The target is alkylmercury lyase from Microbacteriaceae.

Target sequence: MQIEVLHIDECPNLEDAMASLAEVLEELSLGHILITSTLIRSPAEAAKHRFAGSPTVLIEGLDAVPGTEPTSNLACRIYRDGQKIAGSPDKDSLRKAIQAHLRANNSE

Starting minibinder sequence: NHYQQPKSASEGMKAFLKVIEEEHGPKEAAIFKYAFAKNSEEKVEKLFEALIKGDRAAVLEVGATMNHMPPEQVEFMYEFFVEKFLNQ

Backbone model:
Amino acid sequence: MQIEVLHIDECPNLEDAMASLAEVLEELSLGHILITSTLIRSPAEAAKHRFAGSPTVLIEGLDAVPGTEPTSNLACRIYRDGQKIAGSPDKDSLRKAIQAHLRANNSE
Amino acid sequence: NHYQQPKSASEGMKAFLKVIEEEHGPKEAAIFKYAFAKNSEEKVEKLFEALIKGDRAAVLEVGATMNHMPPEQVEFMYEFFVEKFLNQ
């Protein structure tokens, strides 16, 4: 399973996203899985990835928290749930996304 | 809670960042600090002048000219500013 975090330079929320991912992986006994971070430097690079603002978490190349369209804008991402916002995905969303990919791989 | 209505763009920006930090956290306030730092002081000032007036059309127009400020963030700023500072 490949996990990649796309981010922009000086992203204020990268460390929280990395920490949340690491915690979820440990909780699922997947602590051996490496989290790769990828710096997006330009609109052209953003357009070549499924970048939806910084940070974007990809699990097997798919956005872990769908609902935000890909963008070439080198901006921070808002994770919105009603009136509540966050600068990084919550652990429950990451856990569900990882577990969904585990089930899909096992069904084949 | 009732927040005082800011009277200047500078007061508006400070109040916005303070209340965001109080209600959502310092990392969420950092989203907006990052964007403001990537734009000219004049553009940020115009944005908050429009926010203080509650002029949604002006807020969206100024926001569209700004770097690192996606429409989602501009819409959130308008909704939040009106709710916390203007319609109390």

All structures here are modelled, and every effect on binding is a prediction drawn from them rather than a measurement.

The first mutant carries Y34M. In helix 2 of the binder, Tyr34 rests against the target's Ile8, Glu10 and Cys76 and hydrogen-bonds to the Asp9 backbone. If Y34M is applied, predicted binding stays essentially flat. Methionine keeps only the Glu10 and Cys76 contacts, and the binder's Ala30 leaves target Pro12. A new salt bridge from binder Lys38 to target Glu10 may compensate.

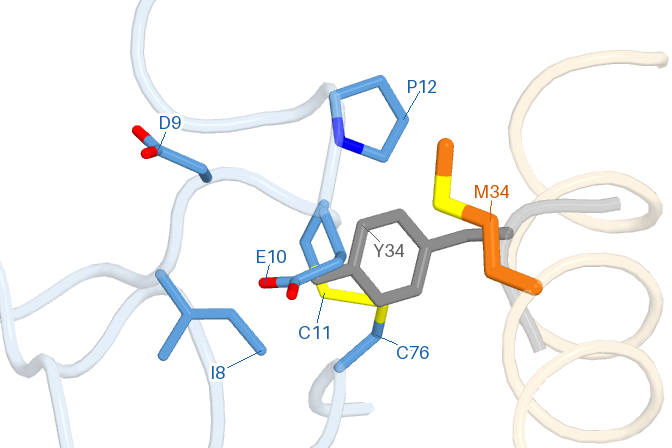
Y34M beside target Ile8, Asp9, Glu10 and Cys76, with the old side chain gray, the new one orange and target residues blue. Each close-up shows one of several predicted models, with close polar atoms joined by dashes; only those that persist from model to model count as bonds in the text.

K27I replaces a helix 2 lysine that lies against target Asp16. On this prediction, the mutation would make binding weaker. No reliable bound arrangement emerges, perhaps because a branched, nonpolar side chain fits poorly beside an acidic residue.

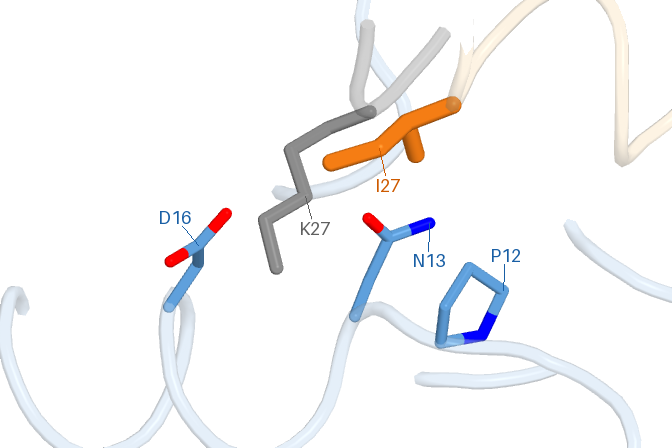
K27I with target Pro12, Asn13 and Asp16.

E28R alters the neighbouring glutamate, which contacts target Ile85 and Ala86 and hydrogen-bonds to the Gly87 backbone. This variant shows greatly reduced predicted binding. Its placement on the target is uncertain, but arginine is longer and oppositely charged, and probably cannot reproduce the glutamate's fit.

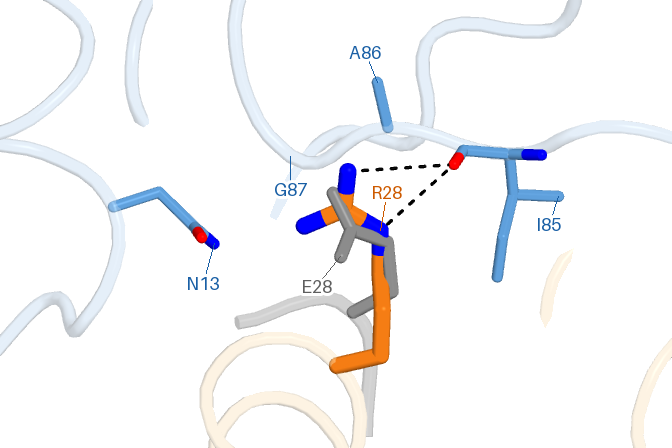
E28R with target Ile85, Ala86 and Gly87.

Y34F removes the hydroxyl from the binder tyrosine that touches target Ile8, Asp9, Glu10 and Cys76. Computed affinity, with the running best as reference, is maintained. The ring keeps its packing and adds target Cys11, while the Asp9 hydrogen bond disappears. Binder Ala30 again leaves Pro12, Lys38 pairs with Glu10, and Glu72 reaches target Ile78. The hydroxyl appears dispensable.

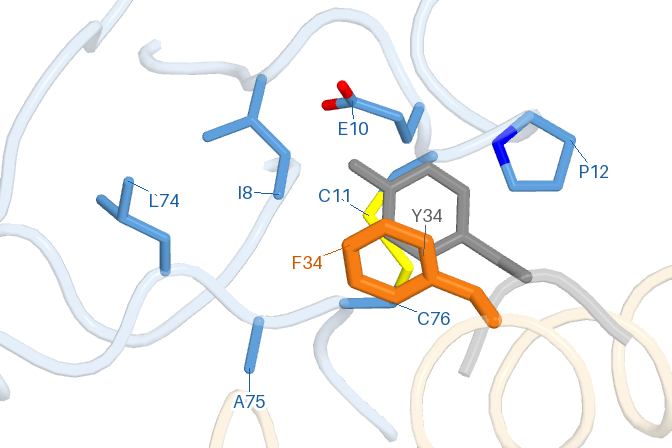
Y34F with target Ile8, Glu10, Cys11 and Cys76.

Q73L falls in helix 5, where the binder's Gln73 hydrogen-bonds to the target's Cys76 backbone and touches Ile78. The change is predicted to be neutral for binding. Leucine retains only the Ile78 contact, so the hydrogen bond either contributes little or is offset by nonpolar packing.

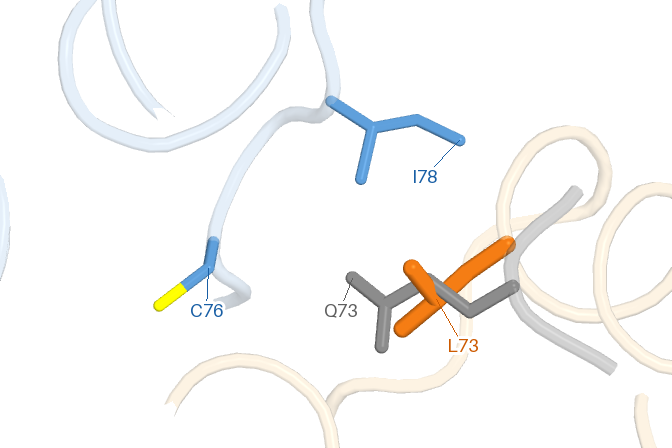
Q73L with target Cys76 and Ile78.

The next mutant combines E28D and F76Y. Binder Glu28 meets target Ile85, Ala86 and Gly87, while Phe76, in helix 5, lies on Arg80 and Ile85. If both are applied, binding is expected to go down. The model finds no convincing complex. Aspartate may be too short to reach Gly87, or the added hydroxyl may be poorly accommodated; the effects cannot be separated.

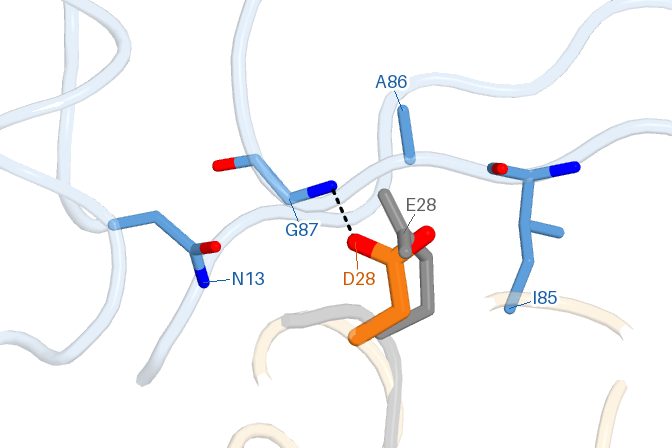
E28D with target Ile85, Ala86 and Gly87.

H68N changes a binder loop histidine that leans on target Leu74 and hydrogen-bonds to its backbone. On this prediction, binding would be little different. Asparagine preserves these interactions, touches Ala75 and bonds to target Asn73 through its own backbone. Elsewhere, binder Tyr34 trades its Asp9 bond for contact with Cys11, and Ala30 loses Pro12. A smaller polar residue seems sufficient here.

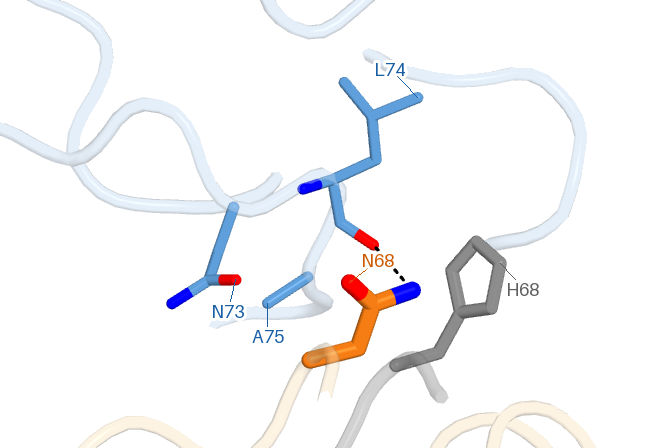
H68N with target Asn73, Leu74 and Ala75.

K38M replaces a helix 2 lysine with no persistent target contact in the running best. The variant shows reduced binding in the model. No dependable complex results, and the contacts do not explain why, although the lysine's pairing with target Glu10 in the Tyr34 mutants suggests that its charge may matter.

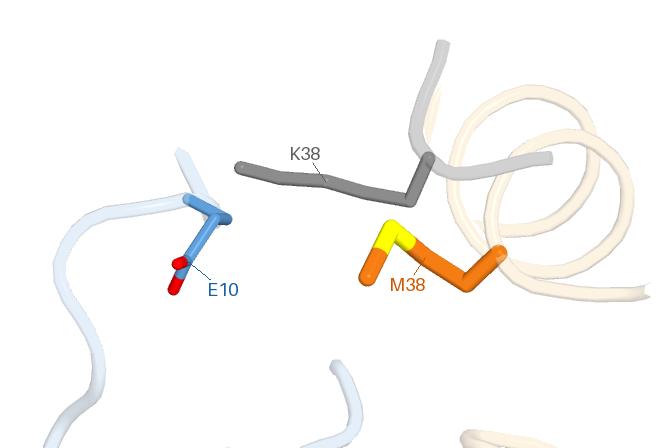
K38M with target Glu10.

P70L affects a binder loop proline that sits against target Ala75. Predicted affinity increases relative to the running best. Leucine keeps Ala75 and extends to target Asn73, although binder Glu28 loses its bond to Gly87. The longer nonpolar side chain probably covers this target loop more fully. P70L is carried forward.

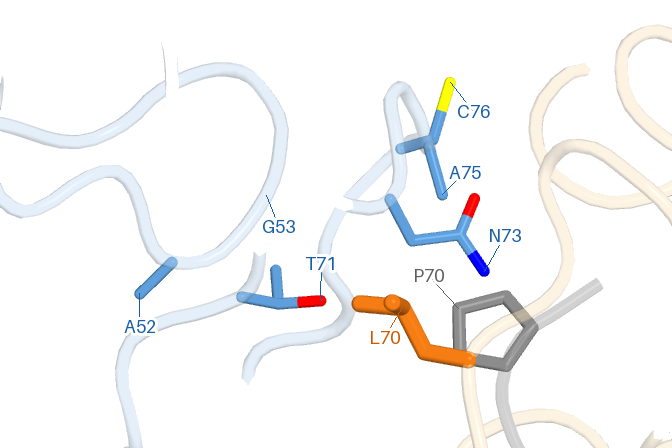
P70L with target Thr71, Asn73 and Ala75.

E28Y and L70S are then introduced together. In the running best, Glu28 contacts target Ile85 and Ala86, and Leu70 contacts Asn73 and Ala75. The pair is predicted to hurt binding severely. The binder has no well-defined position on the target. A bulky ring may crowd the first site and serine may leave the second underfilled, but neither mutation can be blamed alone.

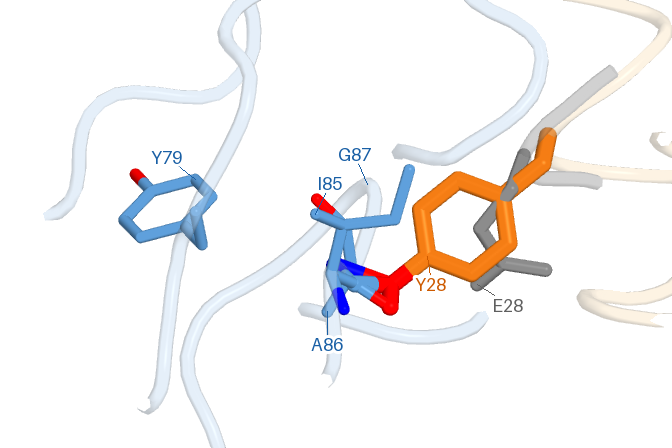
E28Y with target Ile85, Ala86 and Gly87.

E83T alters a helix 5 glutamate that only grazes target Gln83. If it is applied, modelled binding stays about level. Threonine makes no lasting target contact, consistent with a peripheral position that has little to lose.

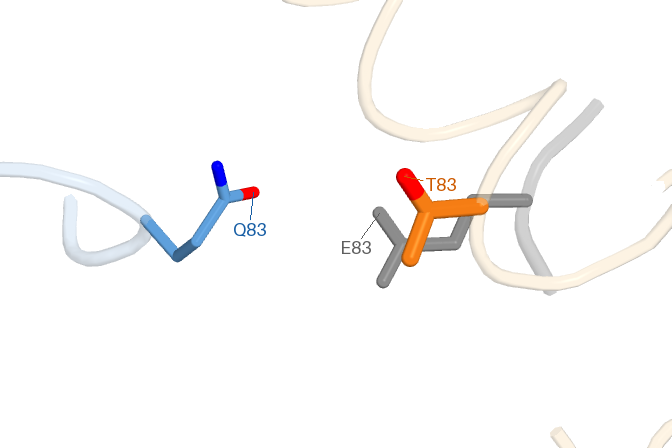
E83T with target Gln83.

F76W enlarges the binder ring that now lies across target Ile78, Arg80 and Ile85. On this prediction, it would leave binding much the same. Tryptophan keeps these contacts and hydrogen-bonds to the target's Gln83 backbone. There seems to be room for a larger ring, but little benefit from it.

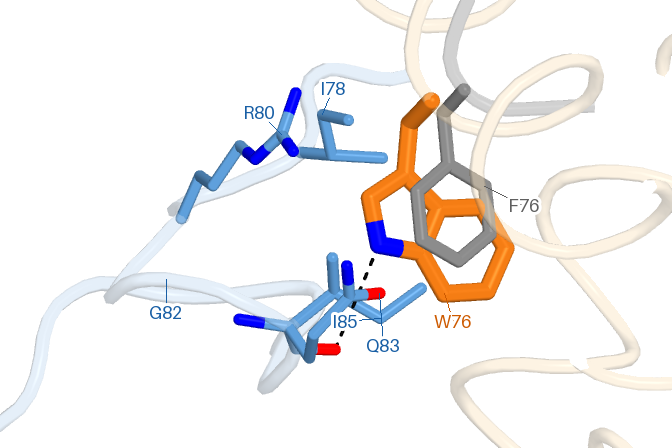
F76W with target Ile78, Arg80, Gln83 and Ile85.

H24N lies in helix 1, where the binder's histidine rests on target Lys84 and Ile85. The variant shows improved predicted binding. Asparagine gives up Lys84 but stays on Ile85 and hydrogen-bonds to its backbone. The backbone of binder Glu23 now bonds to Lys84, and Phe76 and Glu83 contact target Gln83. The compact amide probably lets the binder settle more closely along this strand. H24N joins P70L in the running best.

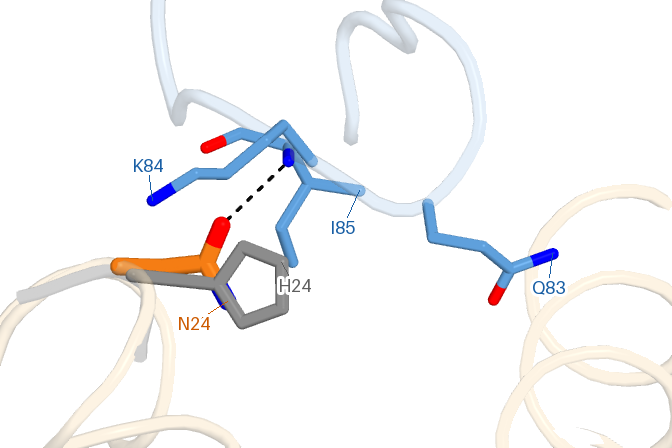
H24N with target Gln83, Lys84 and Ile85.

F32M and Y34F both modify helix 2. Binder Phe32 touches target Ile85, while Tyr34 contacts Ile8, Glu10 and Cys76 and now bonds to the Leu74 backbone. Computed affinity decreases against the running best. Met32 merely brushes Ile78 and Ile85, Phe34 keeps only Glu10 and Cys76, and binder Ile31 loses Ile78. Since Y34F alone was tolerated, loss of the Phe32 ring is the likelier cause, though the background has since changed.

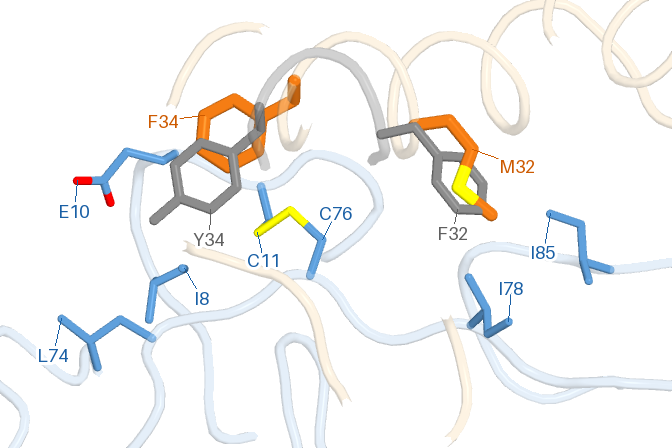
F32M and Y34F with target Ile8, Glu10, Cys76, Ile78 and Ile85.

E79L replaces the helix 5 glutamate that forms a salt bridge with target Arg80. The change is expected to hurt binding. Leucine scarcely reaches Arg80, and binder Phe76 loses target Gln83, although Glu83 gains a hydrogen bond to it. The missing charge pair is the most plausible explanation.

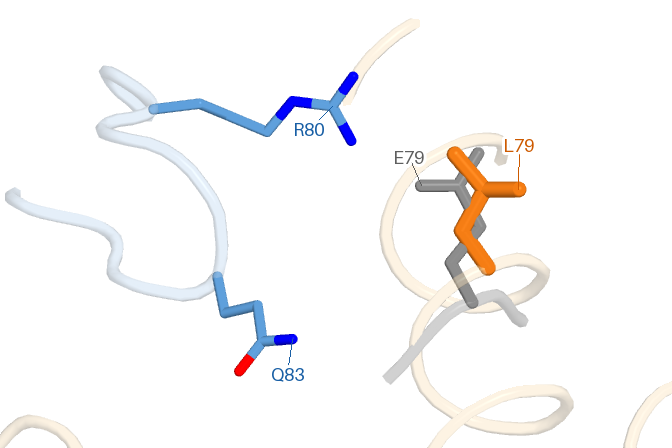
E79L with target Arg80 and Gln83.

Another mutant pairs K27G with Q73T. Binder Lys27 now touches target Pro12 and forms a salt bridge with Asp16, while Gln73 bonds to the Cys76 backbone and contacts Ile78. If both are applied, predicted binding goes up. The Gly27 backbone hydrogen-bonds to target Asn13, whereas Thr73 only skims Cys76 and Ile78. Binder Glu28 regains Gly87, Ala30 returns to Pro12, and Tyr34 switches its bond from Leu74 to Asp9. Smaller side chains may let helix 2 approach more closely, which would also fit the K27I result, but neither mutation is tested alone. Both are kept.

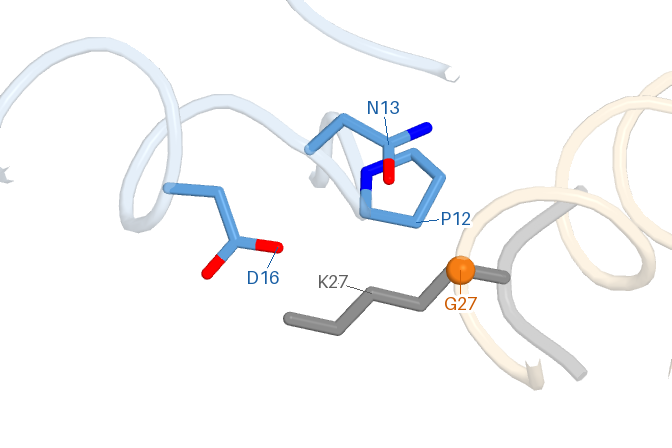
K27G with target Pro12, Asn13 and Asp16.

The best design overall thus carries H24N, K27G, P70L and Q73T. Its interface is modelled with confidence, and it is predicted to bind far better than the starting design.

Final sequence: NHYQQPKSASEGMKAFLKVIEEENGPGEAAIFKYAFAKNSEEKVEKLFEALIKGDRAAVLEVGATMNHMLPETVEFMYEFFVEKFLNQ

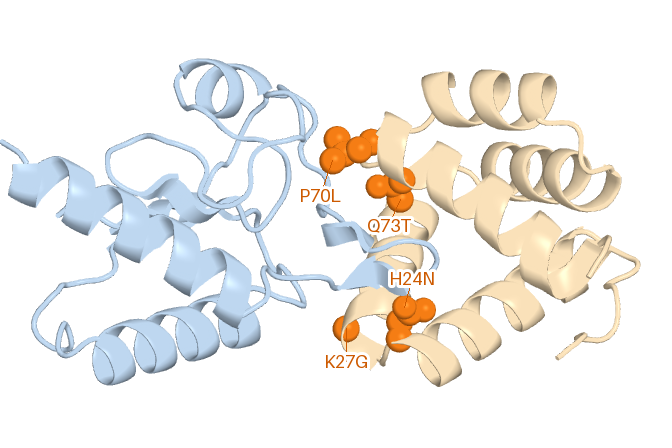
The final complex, with the target pale blue, the binder pale orange and side chains that differ from the start as orange spheres.

The predictions favor a binder that covers the target's Cys76, Ile78 and Ile85 with nonpolar side chains, here Ile31, Phe32 and an aromatic ring at position 76. Around this core, they favor a compact amide at binder position 24 for the Ile85 backbone, glutamate at 28 by Ala86 and Gly87, and glutamate at 79 opposite Arg80. In the binder loop, leucine at 70 and histidine or asparagine at 68 suit the target's Asn73 to Ala75 stretch. Glycine at 27 is favored together with threonine at 73. Binder position 34 accepts tyrosine, phenylalanine or methionine against target Glu10 and Cys76, and positions 73 and 83 also appear permissive.

The models argue against isoleucine at binder position 27, methionine in place of Lys38 and leucine in place of Glu79. Replacing Glu28 or Phe32 also looks risky, although only E28R is tested in isolation.